# Nanobody variants against an RNA polymerase sigma-70 region 4 protein

The target is an RNA polymerase sigma-70 region 4 domain-containing protein from Actinomycetes.

Target sequence: MRLAETLDRIDIYRARYGQAREYMAWFLPAWQLLTDDDRFVLEAFFLGDGTQDEAVQRVCDHFYVERASAYQKKSRALARLTSALYGRL

Starting nanobody, numbered sequentially along the chain: EVQLVESGGGLVQPGGSLTLSCAASGSTFSDYHMAWYRQAPGKKRELVAGILSNGRTGVMDSVKGRFTISRDNAKNSVYLQMNSLRAEDTAVYYCAAVTTTEDYEFYWGQGTLVTVSS

Backbone model:
Amino acid sequence: MRLAETLDRIDIYRARYGQAREYMAWFLPAWQLLTDDDRFVLEAFFLGDGTQDEAVQRVCDHFYVERASAYQKKSRALARLTSALYGRL
Amino acid sequence: EVQLVESGGGLVQPGGSLTLSCAASGSTFSDYHMAWYRQAPGKKRELVAGILSNGRTGVMDSVKGRFTISRDNAKNSVYLQMNSLRAEDTAVYYCAAVTTTEDYEFYWGQGTLVTVSS
């Protein structure tokens, strides 16, 4: 299963708290190895209740950056989660 | 910069136990998250277990209930207790130190081979 699909599935199951917790257990150690900033970015894009535009804006507001930089932070955070799962490539 | 040296690898029968050790040298061991990774021949390296700088632990589902990670900041060491070993646990095991800062850097040991075979 691709990492992005995994994060999307966690977001879908957020309202089903117990199911989301069980699903996250297989990658939770990798999640915990991330920085607070990376977790914030991934939570905003994949675990929030709002639209993608609202997620982008929340990242922009938090880091005082433009939308292009917010999308770069998303890509970087996903790469770092991959690195935590498999070690630095 | 932290330098890591693993030890404790070897040949063990299925169902056996083994303890891996990782000794760190450097002034700031307590500031690192520590982890064990493994790489079997022809496979990607994968996370096995992690222990945060604050002592919280996590193990991947493939080893849950069988492997336990711990750290001793006074000895600058991290340990992996491996129980109920299976053939699929055969791999080179690597200790890693992960920075807690935005730099998000990994430091690696040379690895120690664990072979689980009859």
């Amino acid at each position: 299963m691709r990492l992005a699909e995994t994060l999307d599935r966690i977001d879908i199951y957020r309202a089903r708290y117990g199911q989301a917790r069980e699903y996250m257990a297989w990658f939770l150690p990798a999640w915990q190895l991330l920085t607070d900033d990376d977790r914030f970015v991934l939570e905003a894009f994949f675990l929030g209740d709002g639209t993608q535009d609202e997620a982008v804006q929340r990242v922009c507001d938090h880091f005082y950056v433009e939308r292009a930089s917010a999308y770069q932070k998303k890509s970087r955070a996903l790469a770092r989660l991959t690195s935590a799962l498999y070690g630095r490539l | 910069e932290v330098q890591l040296v693993e030890s404790g690898g070897g040949l063990v029968q299925p169902g056996g136990s083994l303890t891996l050790s990782c000794a760190a040298s450097g002034s700031t061991f307590s500031d690192y998250h520590m982890a064990w990774y493994r790489q079997a021949p022809g496979k990607k390296r994968e996370l096995v277990a992690g222990i945060l700088s604050n002592g919280r632990t996590g193990v991947m589902d493939s080893v849950k209930g069988r492997f336990t990670i711990s750290r001793d900041n006074a000895k600058n060491s991290v340990y992996l207790q491996m129980n109920s070993l299976r053939a699929e646990d055969t791999a080179v095991y690597y200790c890693a130190a992960v920075t807690t800062t935005e730099d998000y850097e990994f430091y690696w040991g040379q690895g120690t081979l664990v072979t689980v075979s009859s």

All structures and binding outcomes described here are computed predictions, and none has been measured.

1. Changing aspartate 103 to tyrosine, in the nanobody's third complementarity-determining region (CDR3), gives a variant that ranks lower than the starting sequence. Neither can be placed reliably on the target, so no contact explains the cost of trading a small acid for an aromatic ring. The start remains the parent sequence, which is replaced only when a variant outranks it.

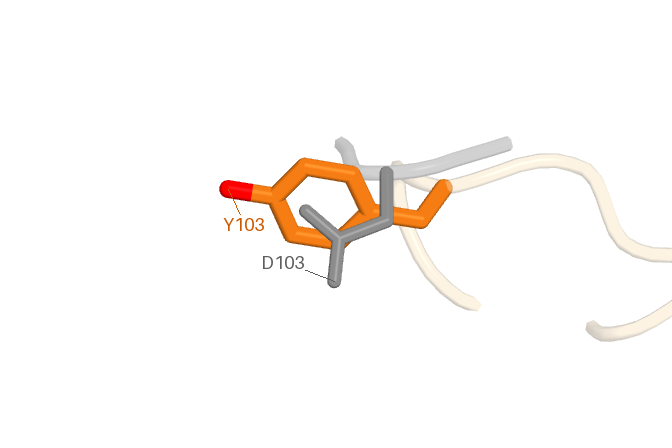
Aspartate 103 to tyrosine, with the old side chain gray and the new one orange; target residues, blue in close-ups, are too distant to appear here. Each close-up shows one of several predicted models, with close polar atoms joined by dashes; the text follows the consensus of the predictions, so the two can differ.

2. With histidine 33 changed to tryptophan in CDR1, the nanobody ranks lower. The new ring system is larger and more hydrophobic, but the binding mode is uncertain both before and after, leaving the cause open.

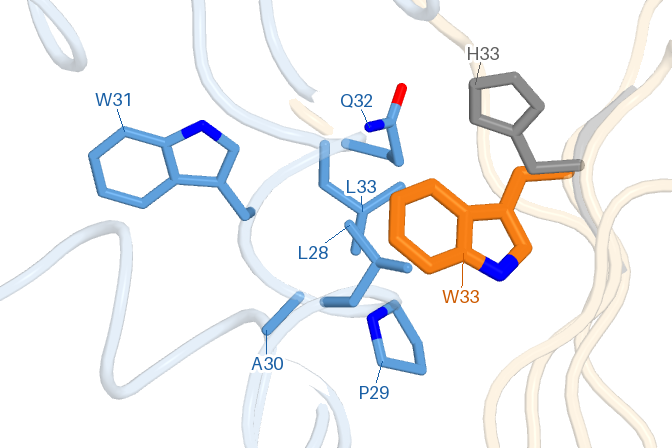
Histidine 33 to tryptophan, with the parent laid onto the variant's pose beside target residues Leu28 through Leu33.

3. Substituting tyrosine 104 to alanine in CDR3 lowers the ranking. The aromatic ring may contribute something that a methyl group cannot, although neither complex is modelled well enough to say what.

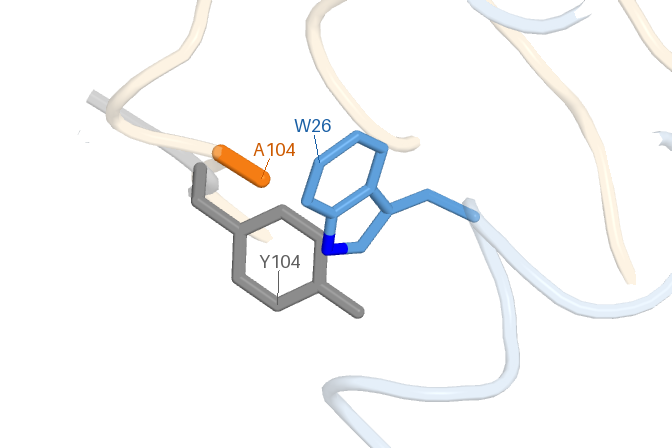
Tyrosine 104 to alanine, with the parent superimposed on the variant's pose and target Trp26 drawn.

4. The variant taking leucine 52 to serine, in CDR2, ranks higher. The nanobody now adopts a credible pose, in which Ser52 rests against target Gln32. A small polar side chain plausibly suits the glutamine's surroundings better than a branched hydrocarbon, though there are no dependable leucine contacts for comparison. This variant becomes the parent sequence.

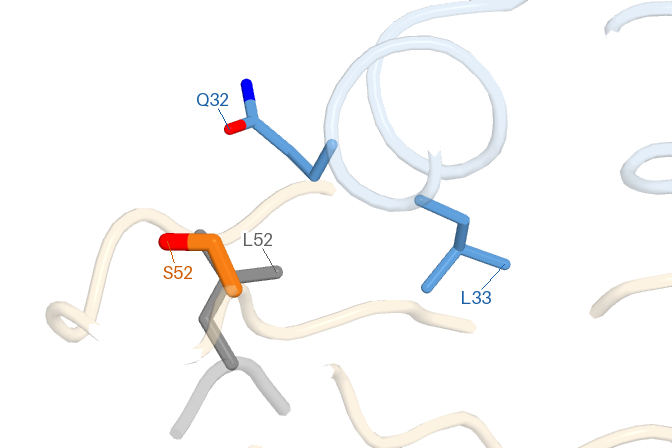
Leucine 52 to serine, beside target Gln32 and Leu33.

5. Changing glycine 58 to methionine in CDR2 sends the ranking far lower. In the parent, Gly58 just grazes target Leu28, Pro29 and Gln32, whereas the variant has no reliable placement. The lack of a side chain may be what lets this part of the nanobody approach the target helix, leaving little room for methionine.

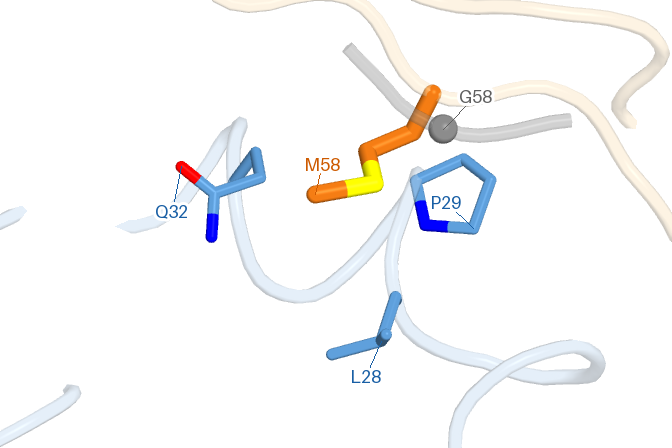
Glycine 58 to methionine, near target Leu28, Pro29 and Gln32.

6. When phenylalanine 106 is changed to valine in CDR3, the variant ranks much lower. Phe106 makes only glancing contact with target Ser83, Ala84 and Gly87, yet without it the pose becomes uncertain. Such light contact hardly explains so large a drop. The ring may cover this patch of small residues, or support its own loop, in a way that the shorter valine cannot.

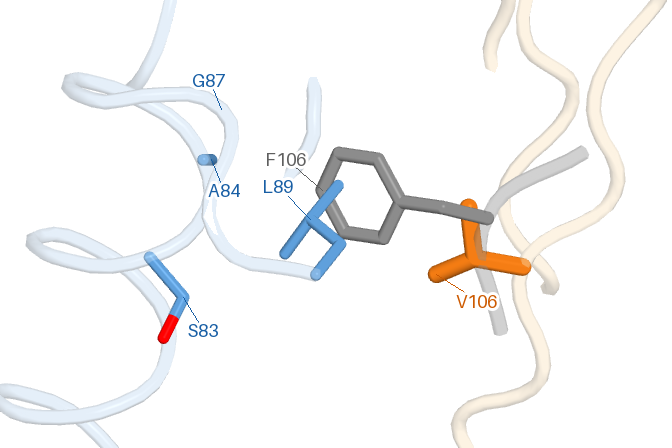
Phenylalanine 106 to valine, with target Ser83, Ala84, Gly87 and Leu89.

7. Tyrosine 104 to alanine, now made in the parent carrying Ser52, ranks far lower. Tyr104 lies against target Leu34 and Arg80 and hydrogen-bonds to the target backbone at Leu33 and Arg80. Alanine has neither the ring nor the hydroxyl, and no convincing complex forms in the model. The tyrosine appears to bridge two stretches of the target that are distant in sequence.

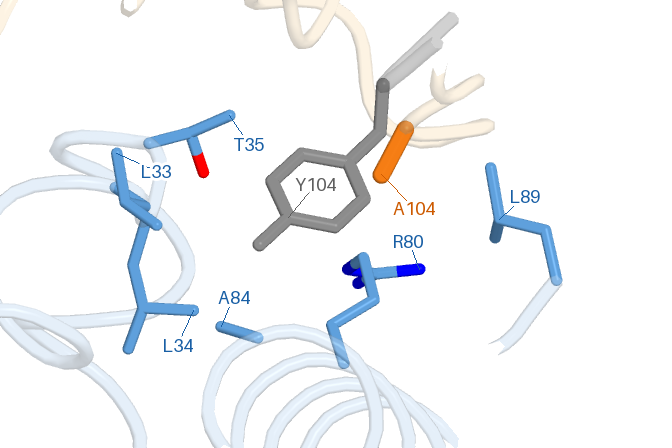
Tyrosine 104 to alanine, among target residues including Leu33, Leu34 and Arg80.

8. A much lower ranking follows the substitution of histidine 33 to leucine in CDR1. The nanobody's His33 sits against target Leu33 and hydrogen-bonds to the backbone of target Leu34, while the variant cannot be positioned with confidence. Leucine offers hydrophobic surface but no side-chain hydrogen bond, which suggests that the exposed target backbone needs a polar partner.

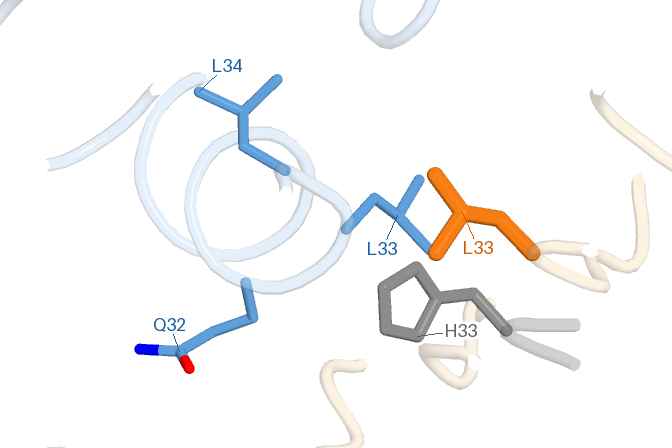
Histidine 33 to leucine, facing target Gln32, Leu33 and Leu34.

9. Changing threonine 101 to leucine in CDR3 produces a variant that ranks far lower. Thr101 only brushes target Thr35, so its contacts do not account for the loss of a reliable pose. One possibility is that the small, polar, beta-branched threonine helps to shape the loop that presents Glu102 and Tyr104 to the target.

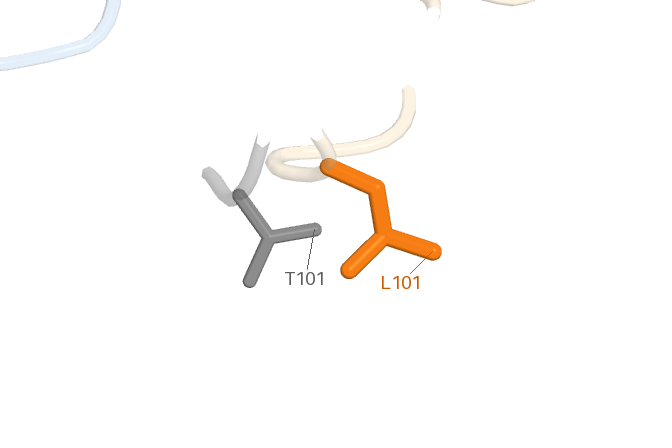
Threonine 101 to leucine, with no target residue near enough to be drawn.

10. The substitution of glutamate 102 to aspartate in CDR3 leaves the ranking about level. Either acid forms salt bridges with target Arg76 and Arg80, hydrogen-bonds through its backbone to Arg80, and lies near the like charge of target Asp37. Elsewhere, Tyr104 loses its hydrogen bond to the backbone of target Leu33. Side-chain length seems to matter little when the charge is preserved, and the parent keeps Glu102.

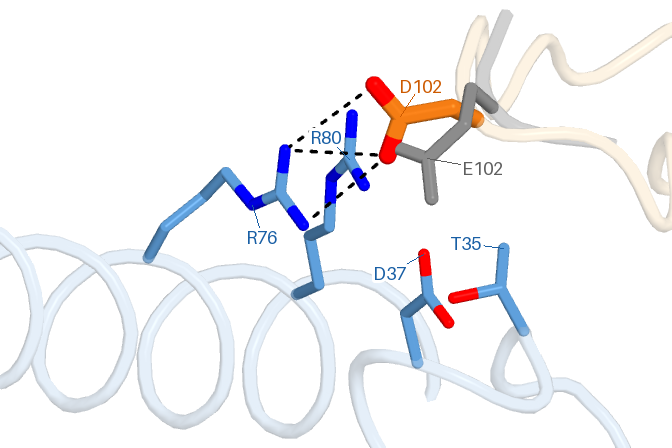
Glutamate 102 to aspartate, with target Thr35, Asp37, Arg76 and Arg80.

11. With histidine 33 changed to asparagine in CDR1, the variant ranks higher. Histidine hydrogen-bonds to the target backbone only at Leu34, whereas asparagine does so at Gln32, Leu33 and Leu34 while still resting on target Leu33. Its compact amide, both donor and acceptor, appears well matched to this run of peptide groups. The gain comes even though Tyr104 gives up its bond to the backbone of target Leu33. Asn33 joins Ser52 in the parent sequence.

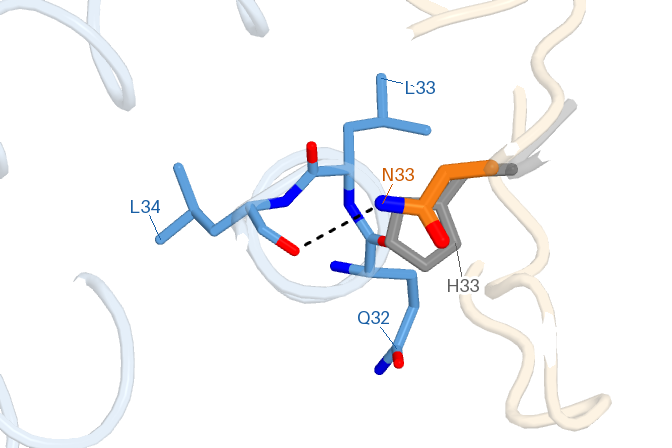
Histidine 33 to asparagine, alongside target Gln32, Leu33 and Leu34.

12. Phenylalanine 106 to tryptophan, in CDR3, ranks about the same as the parent. Both rings lie against target Ala84 and Arg88. In the variant, Tyr104 gains contact with target Thr35 but loses its hydrogen bond to the backbone of target Arg80. In the nanobody framework, Tyr37 no longer packs against target Ala84, and Leu47 loses a backbone-to-backbone hydrogen bond with target Leu85. The larger ring seems to be accommodated without net benefit, so Phe106 stays.

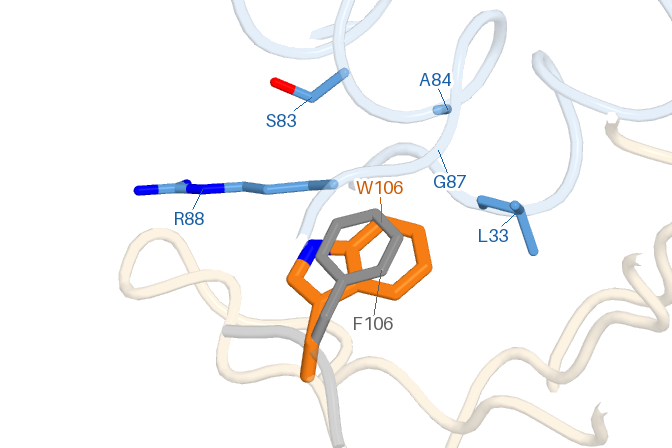
Phenylalanine 106 to tryptophan, near target residues including Ala84, Gly87 and Arg88.

13. Changing valine 98 to tyrosine, near the start of CDR3, moves the ranking far lower. Val98 makes hydrophobic contact with target Leu33, and the tyrosine variant has no trustworthy pose. A long phenolic side chain probably overfills the space in which the target leucine sits.

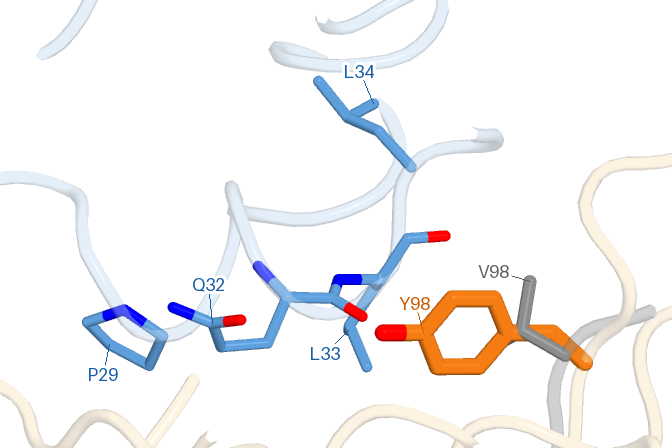
Valine 98 to tyrosine, with the variant laid onto the parent's pose near target Pro29, Gln32, Leu33 and Leu34.

14. The variant taking arginine 56 to asparagine, in CDR2, ranks higher. Arg56 holds a positive charge close to target Arg39, whereas the neutral Asn56 merely skims target Gln32. Relief of charge repulsion is therefore a likelier explanation than the new contact. The framework also adjusts: Tyr37 shifts its packing from target Ala84 to Leu33, and Leu47 loses its backbone hydrogen bond with target Leu85. Asn56 is carried forward in the parent sequence.

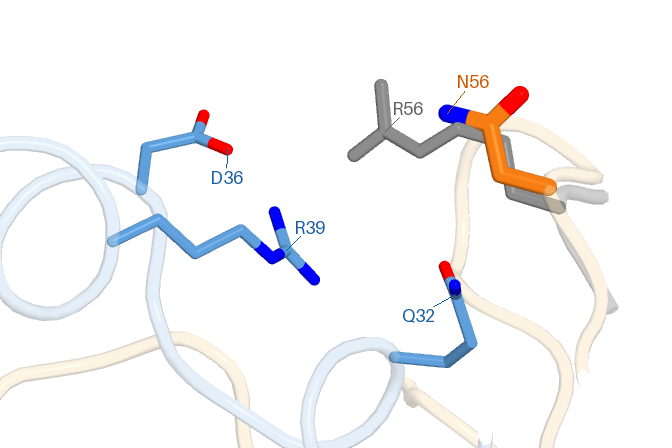
Arginine 56 to asparagine, with target Gln32, Asp36 and Arg39.

15. Substituting asparagine 33 to leucine in CDR1 gives a much lower ranking. In the parent, Asn33 hydrogen-bonds to the target backbone from Gln32 to Leu34 and nestles against target Gln32 and Leu33. With leucine, the binding mode is unresolved. Because the two side chains are similar in size, the comparison points to hydrogen bonding as the property that matters.

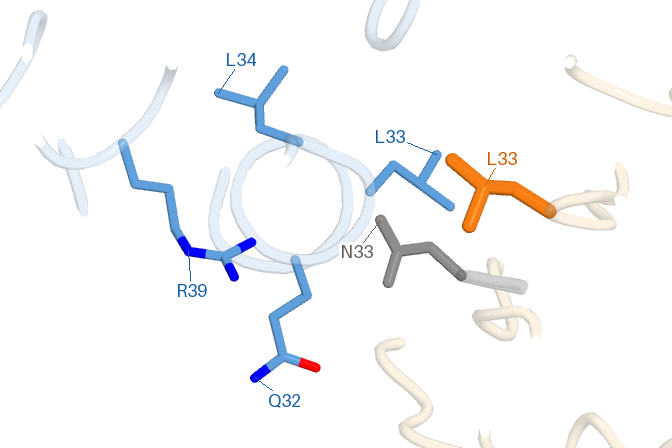
Asparagine 33 to leucine, near target Gln32, Leu33, Leu34 and Arg39.

16. When valine 98 is changed to phenylalanine in CDR3, the nanobody ranks far lower. Valine's fit against target Leu33 gives way to a complex that cannot be modelled with confidence. Phenylalanine lacks the hydroxyl of tyrosine yet shares its outcome, so aromatic bulk is the probable problem in both variants.

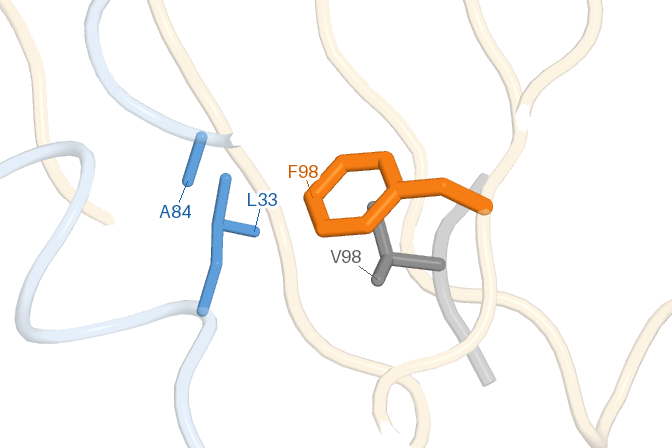
Valine 98 to phenylalanine, with target Leu33 and Ala84.

17. Asparagine 33 to tryptophan, in CDR1, ranks much lower. The amide that bonds to the backbone of target Gln32, Leu33 and Leu34 is gone, and so is any dependable pose. Tryptophan can donate a hydrogen bond, but its rigid indole is probably too large to do so here. This agrees with its lower ranking in the starting sequence.

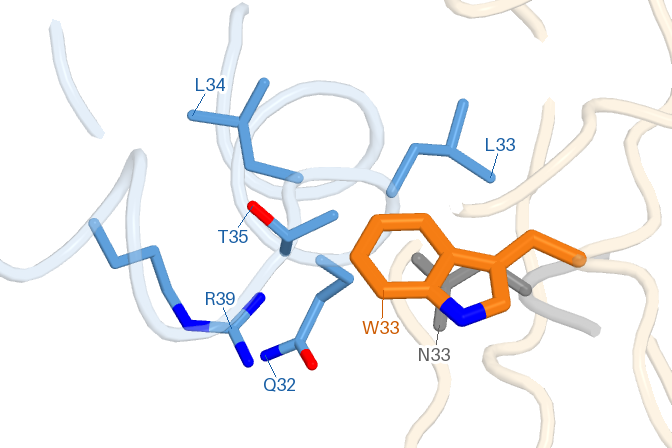
Asparagine 33 to tryptophan, beside target Gln32 through Thr35 and Arg39.

18. Changing serine 52 to leucine, the starting residue at this CDR2 position, lowers the ranking. Serine contacts target Gln32, and leucine reaches target Leu33 as well. Framework Tyr37 adds packing against target Ala84 and Tyr86, and Leu47 regains its backbone hydrogen bond with target Leu85. However, the nanobody's Asn33 loses its packing against target Gln32 and its hydrogen bonds to the backbone of Gln32 and Leu33. The bulkier residue seems to disturb polar contacts worth more than those it adds, and the parent retains Ser52.

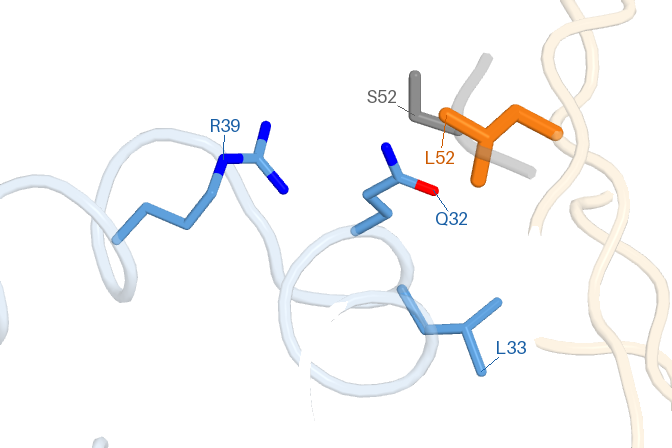
Serine 52 to leucine, with target Gln32, Leu33 and Arg39.

19. Glutamate 102 to aspartate, made in CDR3 of the present parent, leaves the ranking essentially unchanged. Here Glu102 forms a salt bridge with target Arg76 and lies near target Asp37. Aspartate pairs with both Arg76 and Arg80 and avoids that like charge, while both acids hydrogen-bond through their backbone to Arg80. The contacts do not explain why this apparently better arrangement brings no gain. Glu102 is kept.

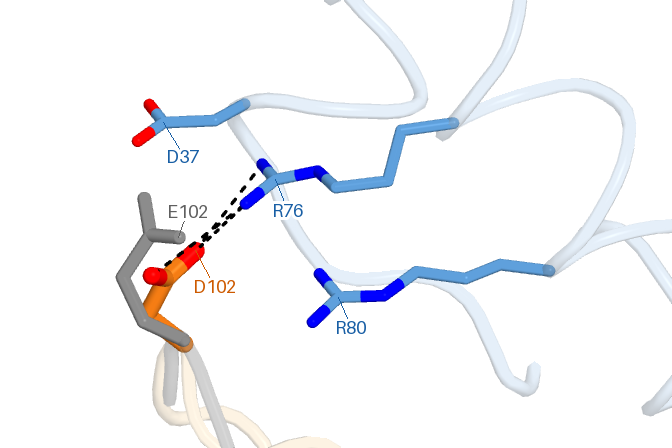
Glutamate 102 to aspartate, among target Asp37, Arg76 and Arg80.

The best design overall combines leucine 52 to serine, histidine 33 to asparagine and arginine 56 to asparagine. It ranks far higher than the start, and its interface is predicted with moderate confidence.

Final sequence: EVQLVESGGGLVQPGGSLTLSCAASGSTFSDYNMAWYRQAPGKKRELVAGISSNGNTGVMDSVKGRFTISRDNAKNSVYLQMNSLRAEDTAVYYCAAVTTTEDYEFYWGQGTLVTVSS

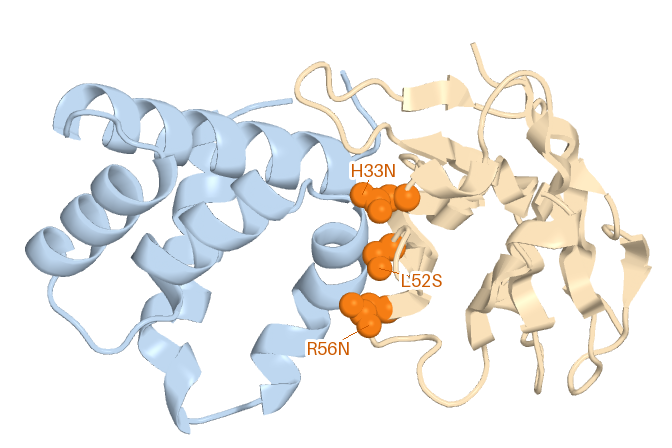
The whole final complex, with the target pale blue, the nanobody pale orange and the side chains that differ from the start as orange spheres.

The predictions favor a binder that meets the target's Gln32 to Leu34 segment with compact side chains. Binder position 33 needs a small polar group that can hydrogen-bond to the backbone, with asparagine ranking above histidine and far above leucine or tryptophan. Serine at 52 appears to leave room for those bonds. The binder's Ala35, Tyr37 and Val98 pack around target Leu33, and valine is strongly preferred at 98 over either aromatic residue tried.

Along the target's Arg76 to Gly87 stretch, the models favor an acid and aromatic rings. Glutamate and aspartate serve about equally at binder position 102 beside the target arginines, Tyr104 links target Leu34 with Arg80, and either phenylalanine or tryptophan at 106 covers target Ala84. The framework also contributes, although no variant tests it: Tyr37 hydrogen-bonds to the backbone of target Ala84, Leu47 lies against target Pro29, Ala30 and Leu85, and Tyr37 and Trp108 rest on target Gly87.

The predictions disfavor added bulk at binder positions 52, 58 and 98, leucine at 101, loss of the rings at 104 and 106, and a positive charge at 56 near target Arg39. Overall, predicted binding seems to gain more from well-placed hydrogen bonds to the target backbone and relief of repulsion at position 56 than from larger hydrophobic side chains.